# Fitting a nanobody to a WYL domain-containing protein

This site on a WYL domain-containing protein from Enterococcus poses a mixed chemical problem. Its helices, loops and a strand set phenylalanines and leucines beside acidic, basic and amide side chains. A binder has to cover the greasy groups without cutting the polar ones off from water or a bonding partner.

Target sequence: MIATQQKEYRNIPFKVRLSDKGKEHFLKNKFPNMRLTVTDNDSFILGEFNNNELPFLTNYFLGFGEHVEILEPKILRQEYMMLIEKLLSRYKE

Starting nanobody: QVQLVESGGGLVQAGGSLRLSCAASGYTKNTLAMGWFRQAPGKEREGVAAMLSSGIRLLYADSVKGRFTISRDKGKNTVYLQMDSLKPEDTATYYCAAQDPGGHLPGPFHWGQGTQVTVSS

Co-folded model of the target and the binder:
Amino acid sequence: MIATQQKEYRNIPFKVRLSDKGKEHFLKNKFPNMRLTVTDNDSFILGEFNNNELPFLTNYFLGFGEHVEILEPKILRQEYMMLIEKLLSRYKE
Amino acid sequence: QVQLVESGGGLVQAGGSLRLSCAASGYTKNTLAMGWFRQAPGKEREGVAAMLSSGIRLLYADSVKGRFTISRDKGKNTVYLQMDSLKPEDTATYYCAAQDPGGHLPGPFHWGQGTQVTVSS
């Protein structure tokens, strides 16, 4: 068996889309593993993470409110959706 | 709740060194990240160094790689930034920050009051 658990800690690339207000927020809160990329009318954060950093990254993006959309990878998008569902459930009867 | 107090700033000549300290209290076991940001007058605040996953992963801005080192005292709630080969461009207010949501999500970043670093030529 090859050390597949070590691959779970590797540099997993991520991509998220930003509105104009999301860009403003990012420029005041940028972490060193992240960079801004602008193409046409869209702004993106590109970066990387290790699997055990999912709680940090999902919580970091929650601070953007509606001004962020997680595009890749699927695991980050799924974890973010689960966090949002937990928050929403506090307001449901 | 988390409280952060920075110290160790000052005036130093280019090429010199400083060590910043961040004394933290009120930590929960849910601390996700700790690090150092800086803001020069008229510029946006930028992340300089970060410690993710309780120190498993260290991150540095390209502008400080090889010159700055983030570390922590495992027996104390203190995070350090060793700054070597300082340049005038490193002049800024340096802030310690922590992402510690506690039991409430989303959790805010907690910020210290900042400590001034001035590097003269």

All structures and effects on binding here are computed, not measured, and may be mistaken. Numbering runs sequentially along each chain, without an antibody scheme. Mutations are always in the nanobody, and each variant is compared with the baseline, the best design so far.

## 1. What do Ser53Thr and Pro101Val do?

Ser53 in CDR2 grazes the target's Asn52 and Glu53, and Pro101 in CDR3 grazes its Asn59. The modelled interface holds about level, so the baseline stays. Thr53 remains peripheral, Val101 makes no lasting contact, and the nanobody's Pro106 leaves target Leu87. Both mutated positions probably contribute little here.

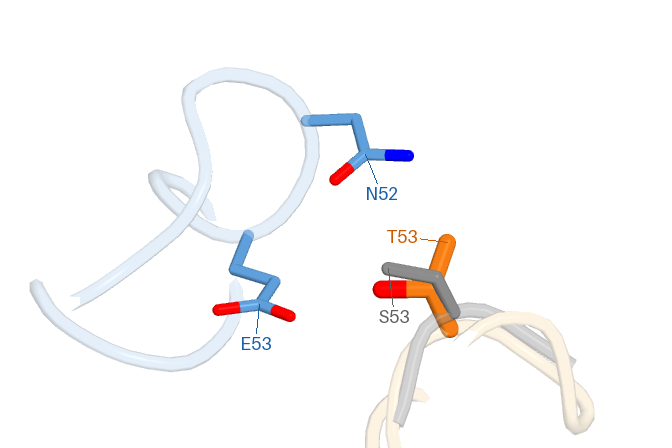
Ser53Thr beside target Asn52 and Glu53, with the old side chain gray, the new one orange and target residues blue. Dashes in these pictures mark polar contacts in a single prediction; the text goes by what most predictions agree on, which may be fewer bonds.

## 2. How do Leu32Val and Arg57Ala fare?

Leu32 in CDR1 rests against target Pro55, Phe56 and Asn59. Arg57 in CDR2 forms salt bridges with target Glu48 and Glu53 and hydrogen-bonds to Asn50. The variant is expected to be a far weaker binder, with no reliable placement. Alanine cannot pair with the acids, and valine may fall short of its partners.

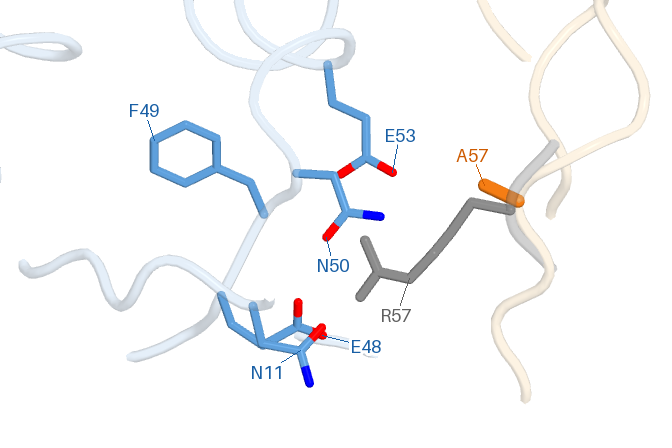
Arg57Ala, overlaid on the baseline pose, near target Glu48, Asn50 and Glu53.

## 3. What follows from Ala50Glu and Ser53Val?

In CDR2, Ala50 touches target Phe31, while Ser53 skims Asn52 and Glu53. The modelled interface deteriorates sharply, and the pose becomes uncertain. Burying a carboxylate against an aromatic ring is a plausible cost, though valine may contribute.

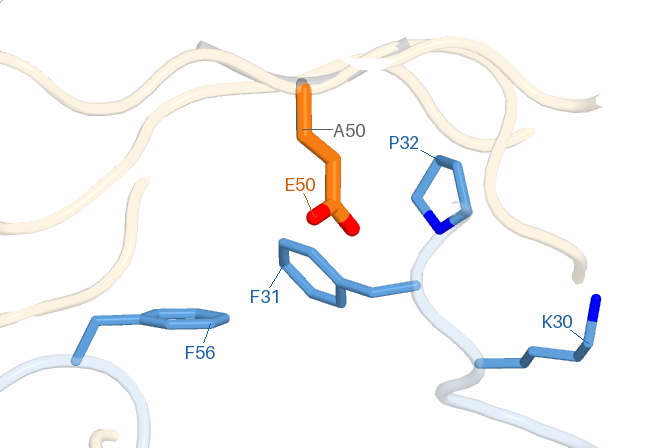
Ala50Glu, overlaid on the baseline pose, near target Phe31 and Pro32.

## 4. What about Arg57His with Pro106Met?

Arg57 pairs with the target's glutamates, and Pro106 in CDR3 lies against its Leu62 and Leu87. A much weaker binder is expected, and no dependable pose emerges. Histidine is shorter than arginine and mostly neutral, so it probably cannot replace the salt bridges. Methionine's share is unknown.

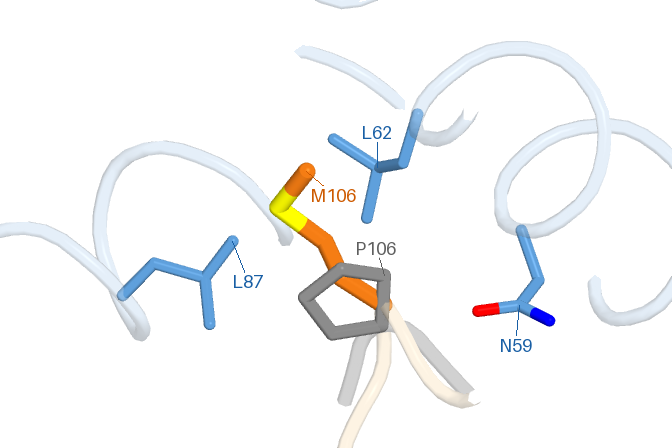
Pro106Met, overlaid on the baseline pose, near target Asn59, Leu62 and Leu87.

## 5. Where do Leu52Thr and Gly103Glu lead?

Leu52 in CDR2 leans on target Glu53 and Phe56, while Gly103 in CDR3 brushes Arg90. The modelled interface deteriorates severely, leaving the arrangement unresolved. Smaller, more polar threonine may cover Phe56 poorly, though the glutamate could also matter.

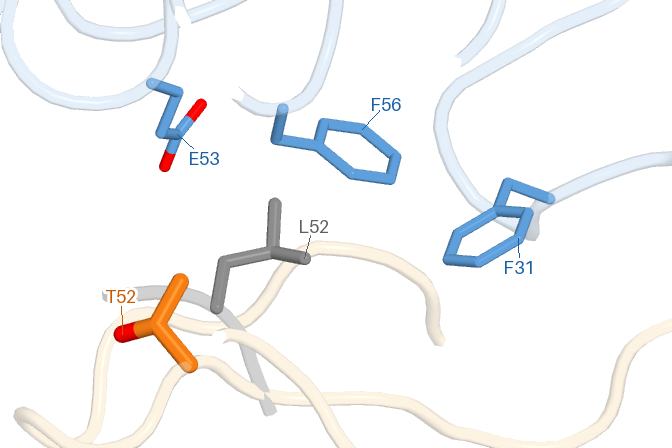
Leu52Thr, overlaid on the baseline pose, near target Phe31, Glu53 and Phe56.

## 6. What do Leu32Trp and Arg57Val bring?

Leu32 meets the target helix around Phe56, and Arg57 bridges Glu48 and Glu53. This variant is expected to be a far weaker binder and cannot be placed with confidence. Valine offers no charge, and tryptophan may crowd the helix.

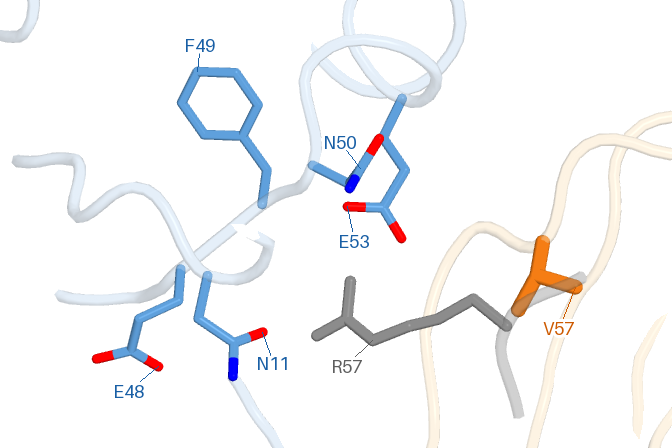
Arg57Val near target Glu48, Asn50 and Glu53.

## 7. How do Arg57Thr and Pro106Thr compare?

Arg57 serves the target's acidic patch, and Pro106 its Leu62 and Leu87. The modelled interface deteriorates greatly. Thr57 hydrogen-bonds to Glu53, but the salt bridges vanish and Thr106 finds no stable partner. The nanobody's Leu52 and Leu59 gain contact with target Phe31, apparently too little to offset the lost charge pairing and nonpolar contact.

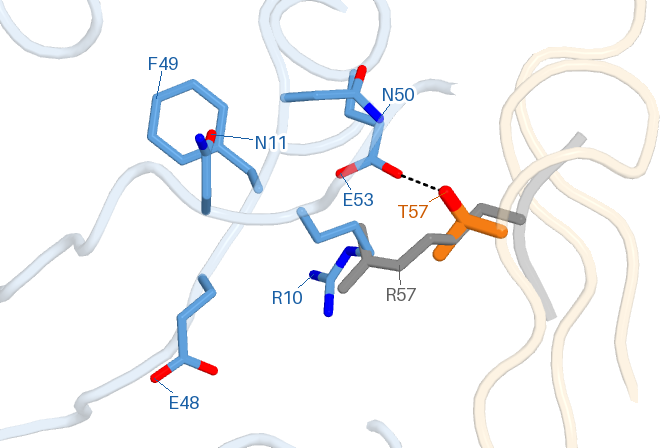
Arg57Thr near target Glu48, Asn50 and Glu53.

## 8. What happens with Ile56Val and Arg57Asn?

Ile56 in CDR2 just reaches target Asn52, and Arg57 engages Glu48, Asn50 and Glu53. The expected result is a much weaker binder. Val56 stays marginal, while Asn57 hydrogen-bonds to target Asn50, Asn52 and Glu53. Neutral hydrogen bonds seem a poor substitute for salt bridges, although contacts also loosen in CDR3 and the framework.

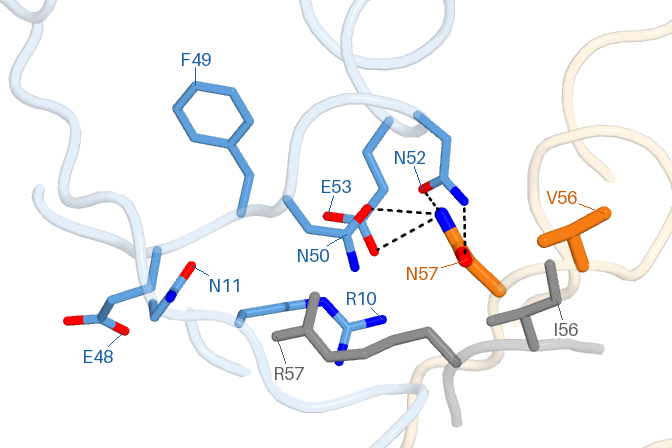
Arg57Asn and Ile56Val near target Glu48, Asn50, Asn52 and Glu53.

## 9. What comes of Leu32Ile and Ile56His?

Leu32 spans target Pro55, Phe56 and Asn59, and Ile56 skims Asn52. The modelled interface deteriorates. Ile32 keeps only Phe56, and His56 has no lasting contact. Isoleucine branches closer to the backbone than leucine and may fit this helix less well.

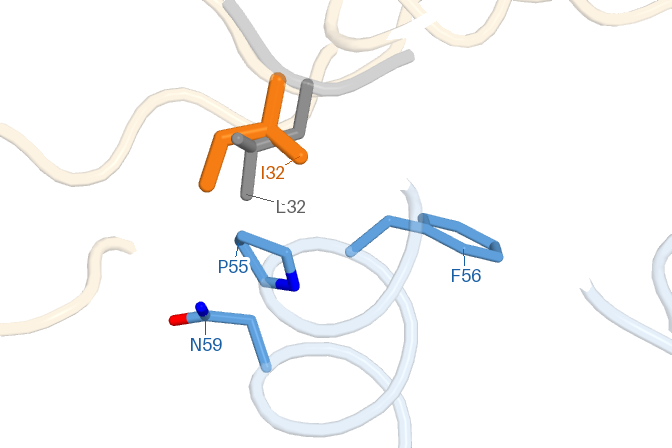
Leu32Ile near target Pro55, Phe56 and Asn59.

## 10. How do Leu59Met and Gln99Glu play out?

Leu59 in CDR2 sits against target Pro32 and Asn33, and Gln99 in CDR3 against Phe56 and Asn59. A far weaker binder is expected, with no trustworthy pose. Glutamate keeps glutamine's shape but would carry a charge toward Phe56, a likely penalty that cannot be separated from methionine's effect.

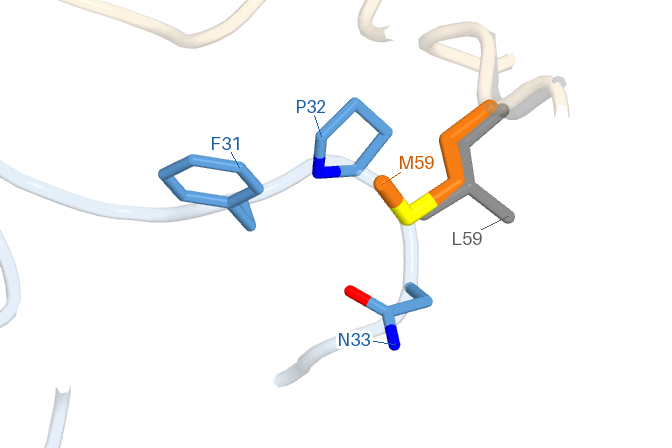
Leu59Met, overlaid on the baseline pose, near target Phe31, Pro32 and Asn33.

## 11. What changes with Leu32Ile and Gly107Asp?

Leu32 contacts target Pro55, Phe56 and Asn59, while Gly107 in CDR3 grazes Asn59. The variant is expected to be a weaker binder. Ile32 keeps leucine's partners this time, but Asp107 finds none, and neighboring Pro106 loses target Leu62 and Leu87. Replacing flexible glycine may reshape the loop.

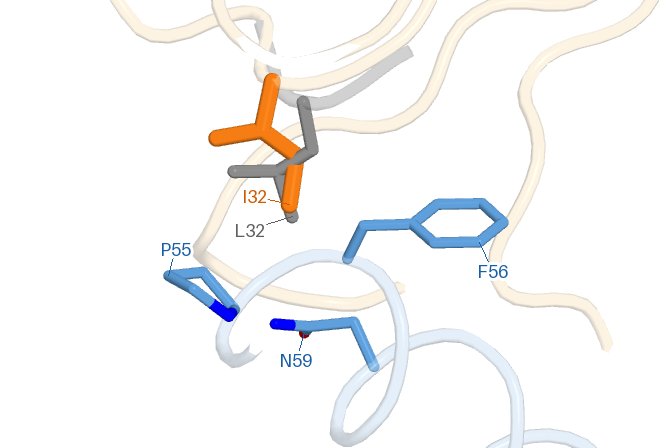
Leu32Ile beside target Pro55, Phe56 and Asn59.

## 12. What results from Ala33Leu and Ser53Asn?

Ala33 in CDR1 touches target Phe56, and Ser53 lies loosely by Asn52 and Glu53. The modelled interface deteriorates drastically, with no well-defined pose. Leucine may be too large for the space beside Phe56, though asparagine could share responsibility.

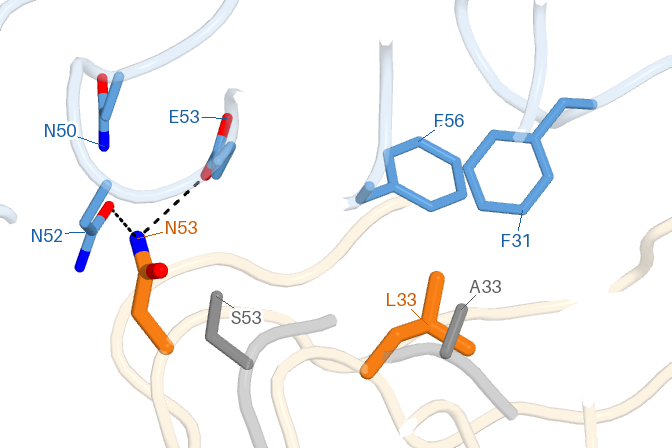
Ser53Asn and Ala33Leu near target Phe31, Asn52, Glu53 and Phe56.

## 13. What do Ala50Phe and Leu105Arg do?

Ala50 meets target Phe31, and Leu105 in CDR3 meets Leu87. Predicted binding is essentially unchanged, and the baseline stands. Phe50 contacts Phe31 and Pro32, while Arg105 makes no persistent contact. The nanobody's Phe37 loses Phe31 and its Leu59 trades Pro32 for Phe31, so gains and losses may cancel.

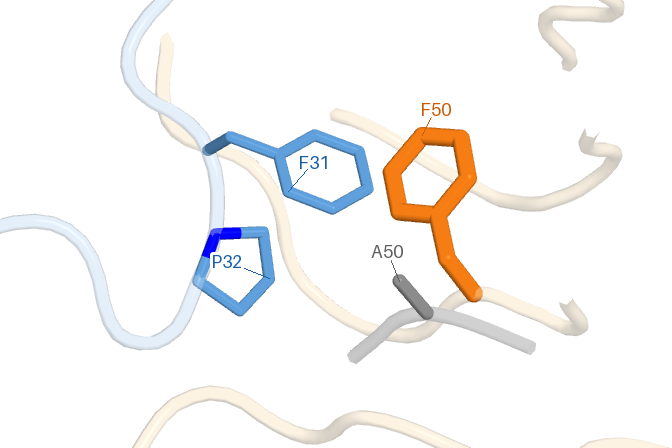
Ala50Phe near target Phe31 and Pro32.

## 14. How do Leu32Phe and Gln99Val fare?

Leu32 and Gln99 both lie against target Phe56 and Asn59, with Leu32 also reaching Pro55. The variant is expected to be a much weaker binder, and its position is unresolved. A bulkier ring beside a shorter, branched side chain may no longer match the helix surface.

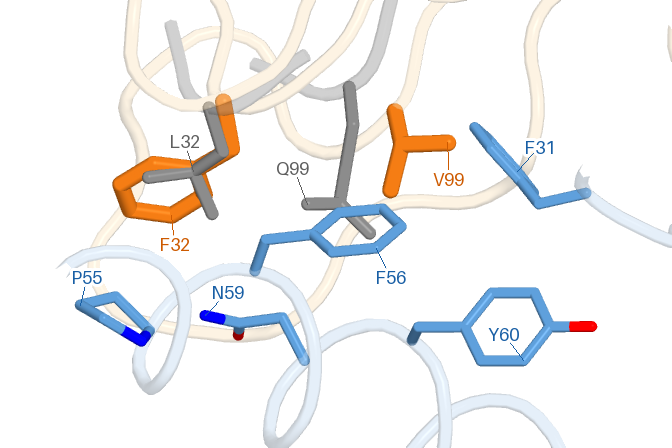
Leu32Phe and Gln99Val near target Pro55, Phe56, Asn59 and Tyr60.

## 15. What about Ser53Leu with Pro101Tyr?

Ser53 brushes target Asn52 and Glu53, and Pro101 brushes Asn59. The modelled interface deteriorates. Leu53 remains marginal and Tyr101 finds no regular partner. The nanobody's Arg45 loses its hydrogen bond to target Asn29, and Pro106 leaves Leu87. Similar losses occur in variants that hold level, so they do not settle the cause.

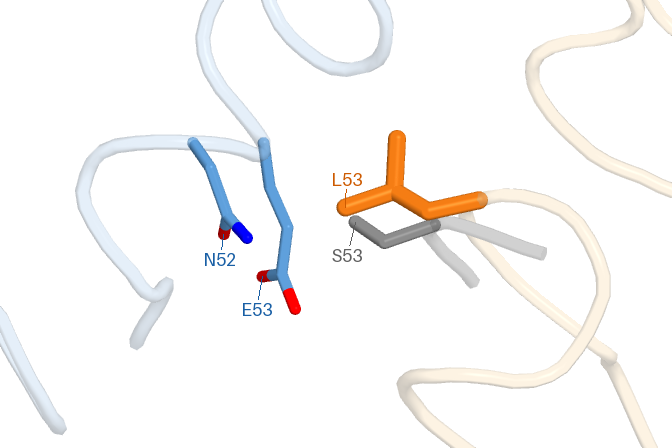
Ser53Leu near target Asn52 and Glu53.

## 16. Where do Gly103Asp and Phe109Met lead?

In CDR3, Gly103 skims target Arg90, and Phe109 lies against Phe31 and Tyr60. The modelled interface improves, and this variant becomes the baseline. Asp103 has no stable contact, Met109 keeps only Phe31, and the hydrogen bond from Arg45 to target Asn29 disappears. These contacts do not explain the gain, and neither mutation can take sole credit.

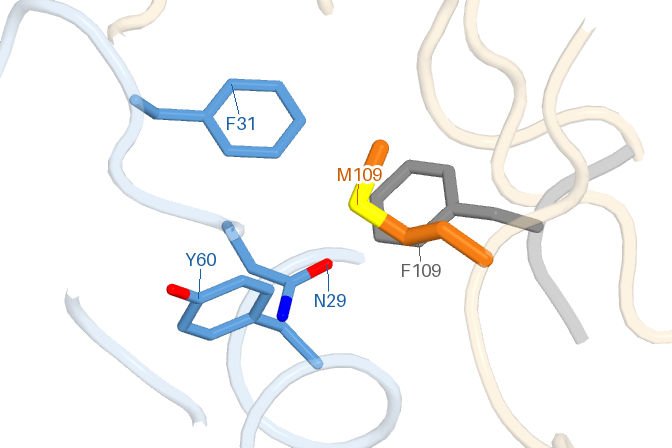
Phe109Met near target Asn29, Phe31 and Tyr60.

## 17. What follows from Leu52Phe and Gly102Asn?

Leu52 rests on target Glu53 and Phe56, while Gly102 in CDR3 has no regular partner. A weaker binder is expected. Phe52 keeps leucine's contacts and Asn102 adds none, but Ser53 loses a hydrogen bond that it makes in this baseline to the backbone of target Asn52. The ring may nudge CDR2 aside.

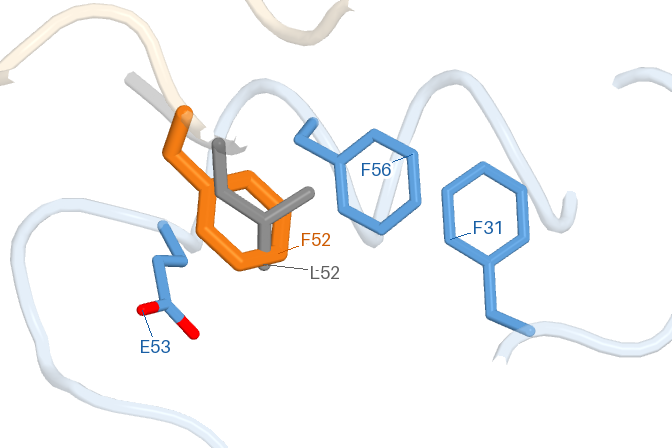
Leu52Phe near target Phe31, Glu53 and Phe56.

## 18. What do Gln99Met and Pro106Val bring?

Gln99 touches target Phe56 and Asn59, and Pro106 now touches Asn59 and Leu62. The variant is expected to be a stronger binder and takes over as the baseline. Met99 adds target Tyr60 to glutamine's partners, and Val106 meets Leu62 and Leu87. The nanobody's Leu105 gains Lys86, and Arg45 regains its bond to Asn29. Together, the nonpolar replacements probably cover the aromatic and leucine surfaces better.

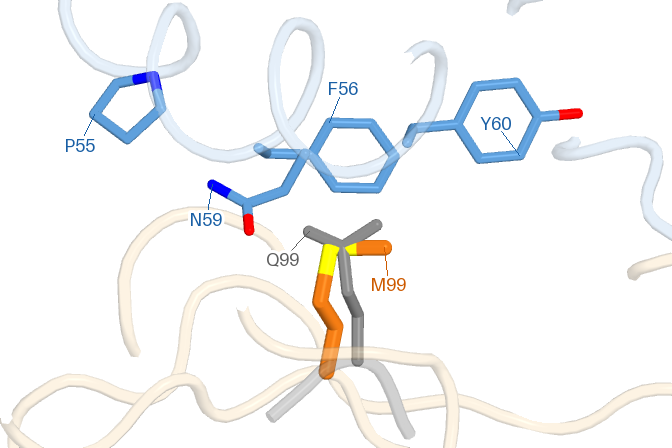
Gln99Met near target Phe56, Asn59 and Tyr60.

## 19. What happens with Leu52Phe and Met99Phe?

Leu52 contacts target Glu53 and Phe56, and Met99 contacts Phe56, Asn59 and Tyr60. The modelled interface deteriorates sharply. Both rings keep those partners and Phe52 adds Phe31, but the nanobody's Ala33 loses Phe31 and Ser53 again loses its bond to Asn52. Rigid rings on either side of the contact with Phe56 may strain the fit.

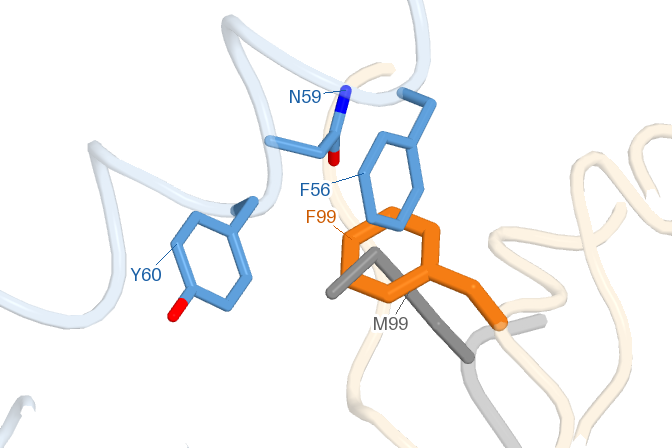
Met99Phe near target Phe56, Asn59 and Tyr60.

## What this target wants from a binder

The best design is variant 18, carrying Gln99Met, Gly103Asp, Pro106Val and Phe109Met. Its interface is confidently modelled, and it is expected to be a far stronger binder than the start.

Final nanobody: QVQLVESGGGLVQAGGSLRLSCAASGYTKNTLAMGWFRQAPGKEREGVAAMLSSGIRLLYADSVKGRFTISRDKGKNTVYLQMDSLKPEDTATYYCAAMDPGDHLVGPMHWGQGTQVTVSS

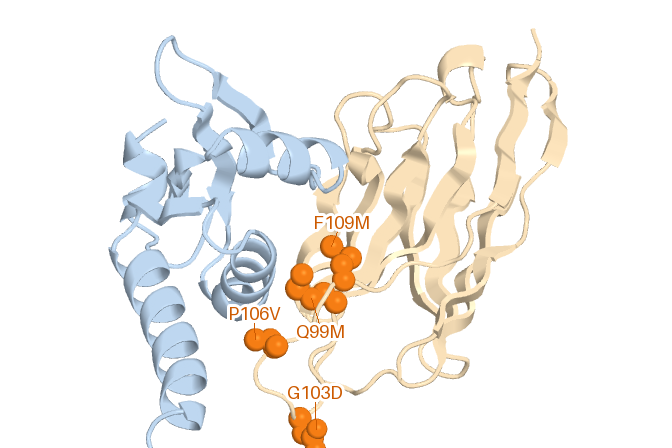
The final complex, with the target pale blue, the nanobody pale orange and the mutated side chains as orange spheres.

The predictions favor a long, positive side chain at position 57, facing target Glu48 and Glu53. Every variant lacking this arginine falls far behind, though mutations always come in pairs, so individual roles remain inferences.

Around target Phe31, Phe56 and Tyr60, they favor moderately sized nonpolar side chains: Leu32, Leu52, Met99 and Met109, with small Ala33 between the phenylalanines. The nanobody's Leu105 and Val106 cover target Leu87, with Val106 also reaching Leu62. Its Leu59 and framework Phe37, Arg45 and Gly47 hold the target loop from Lys28 to Asn33. Ser53 and Gly107 add hydrogen bonds to target Asn52 and Asn59, respectively.

The predictions argue against acids at positions 50 and 99, extra bulk at 33, and either rings or branching near the backbone at 32, 52 and 99. Matching the target's shape and charge appears to matter more than adding contacts.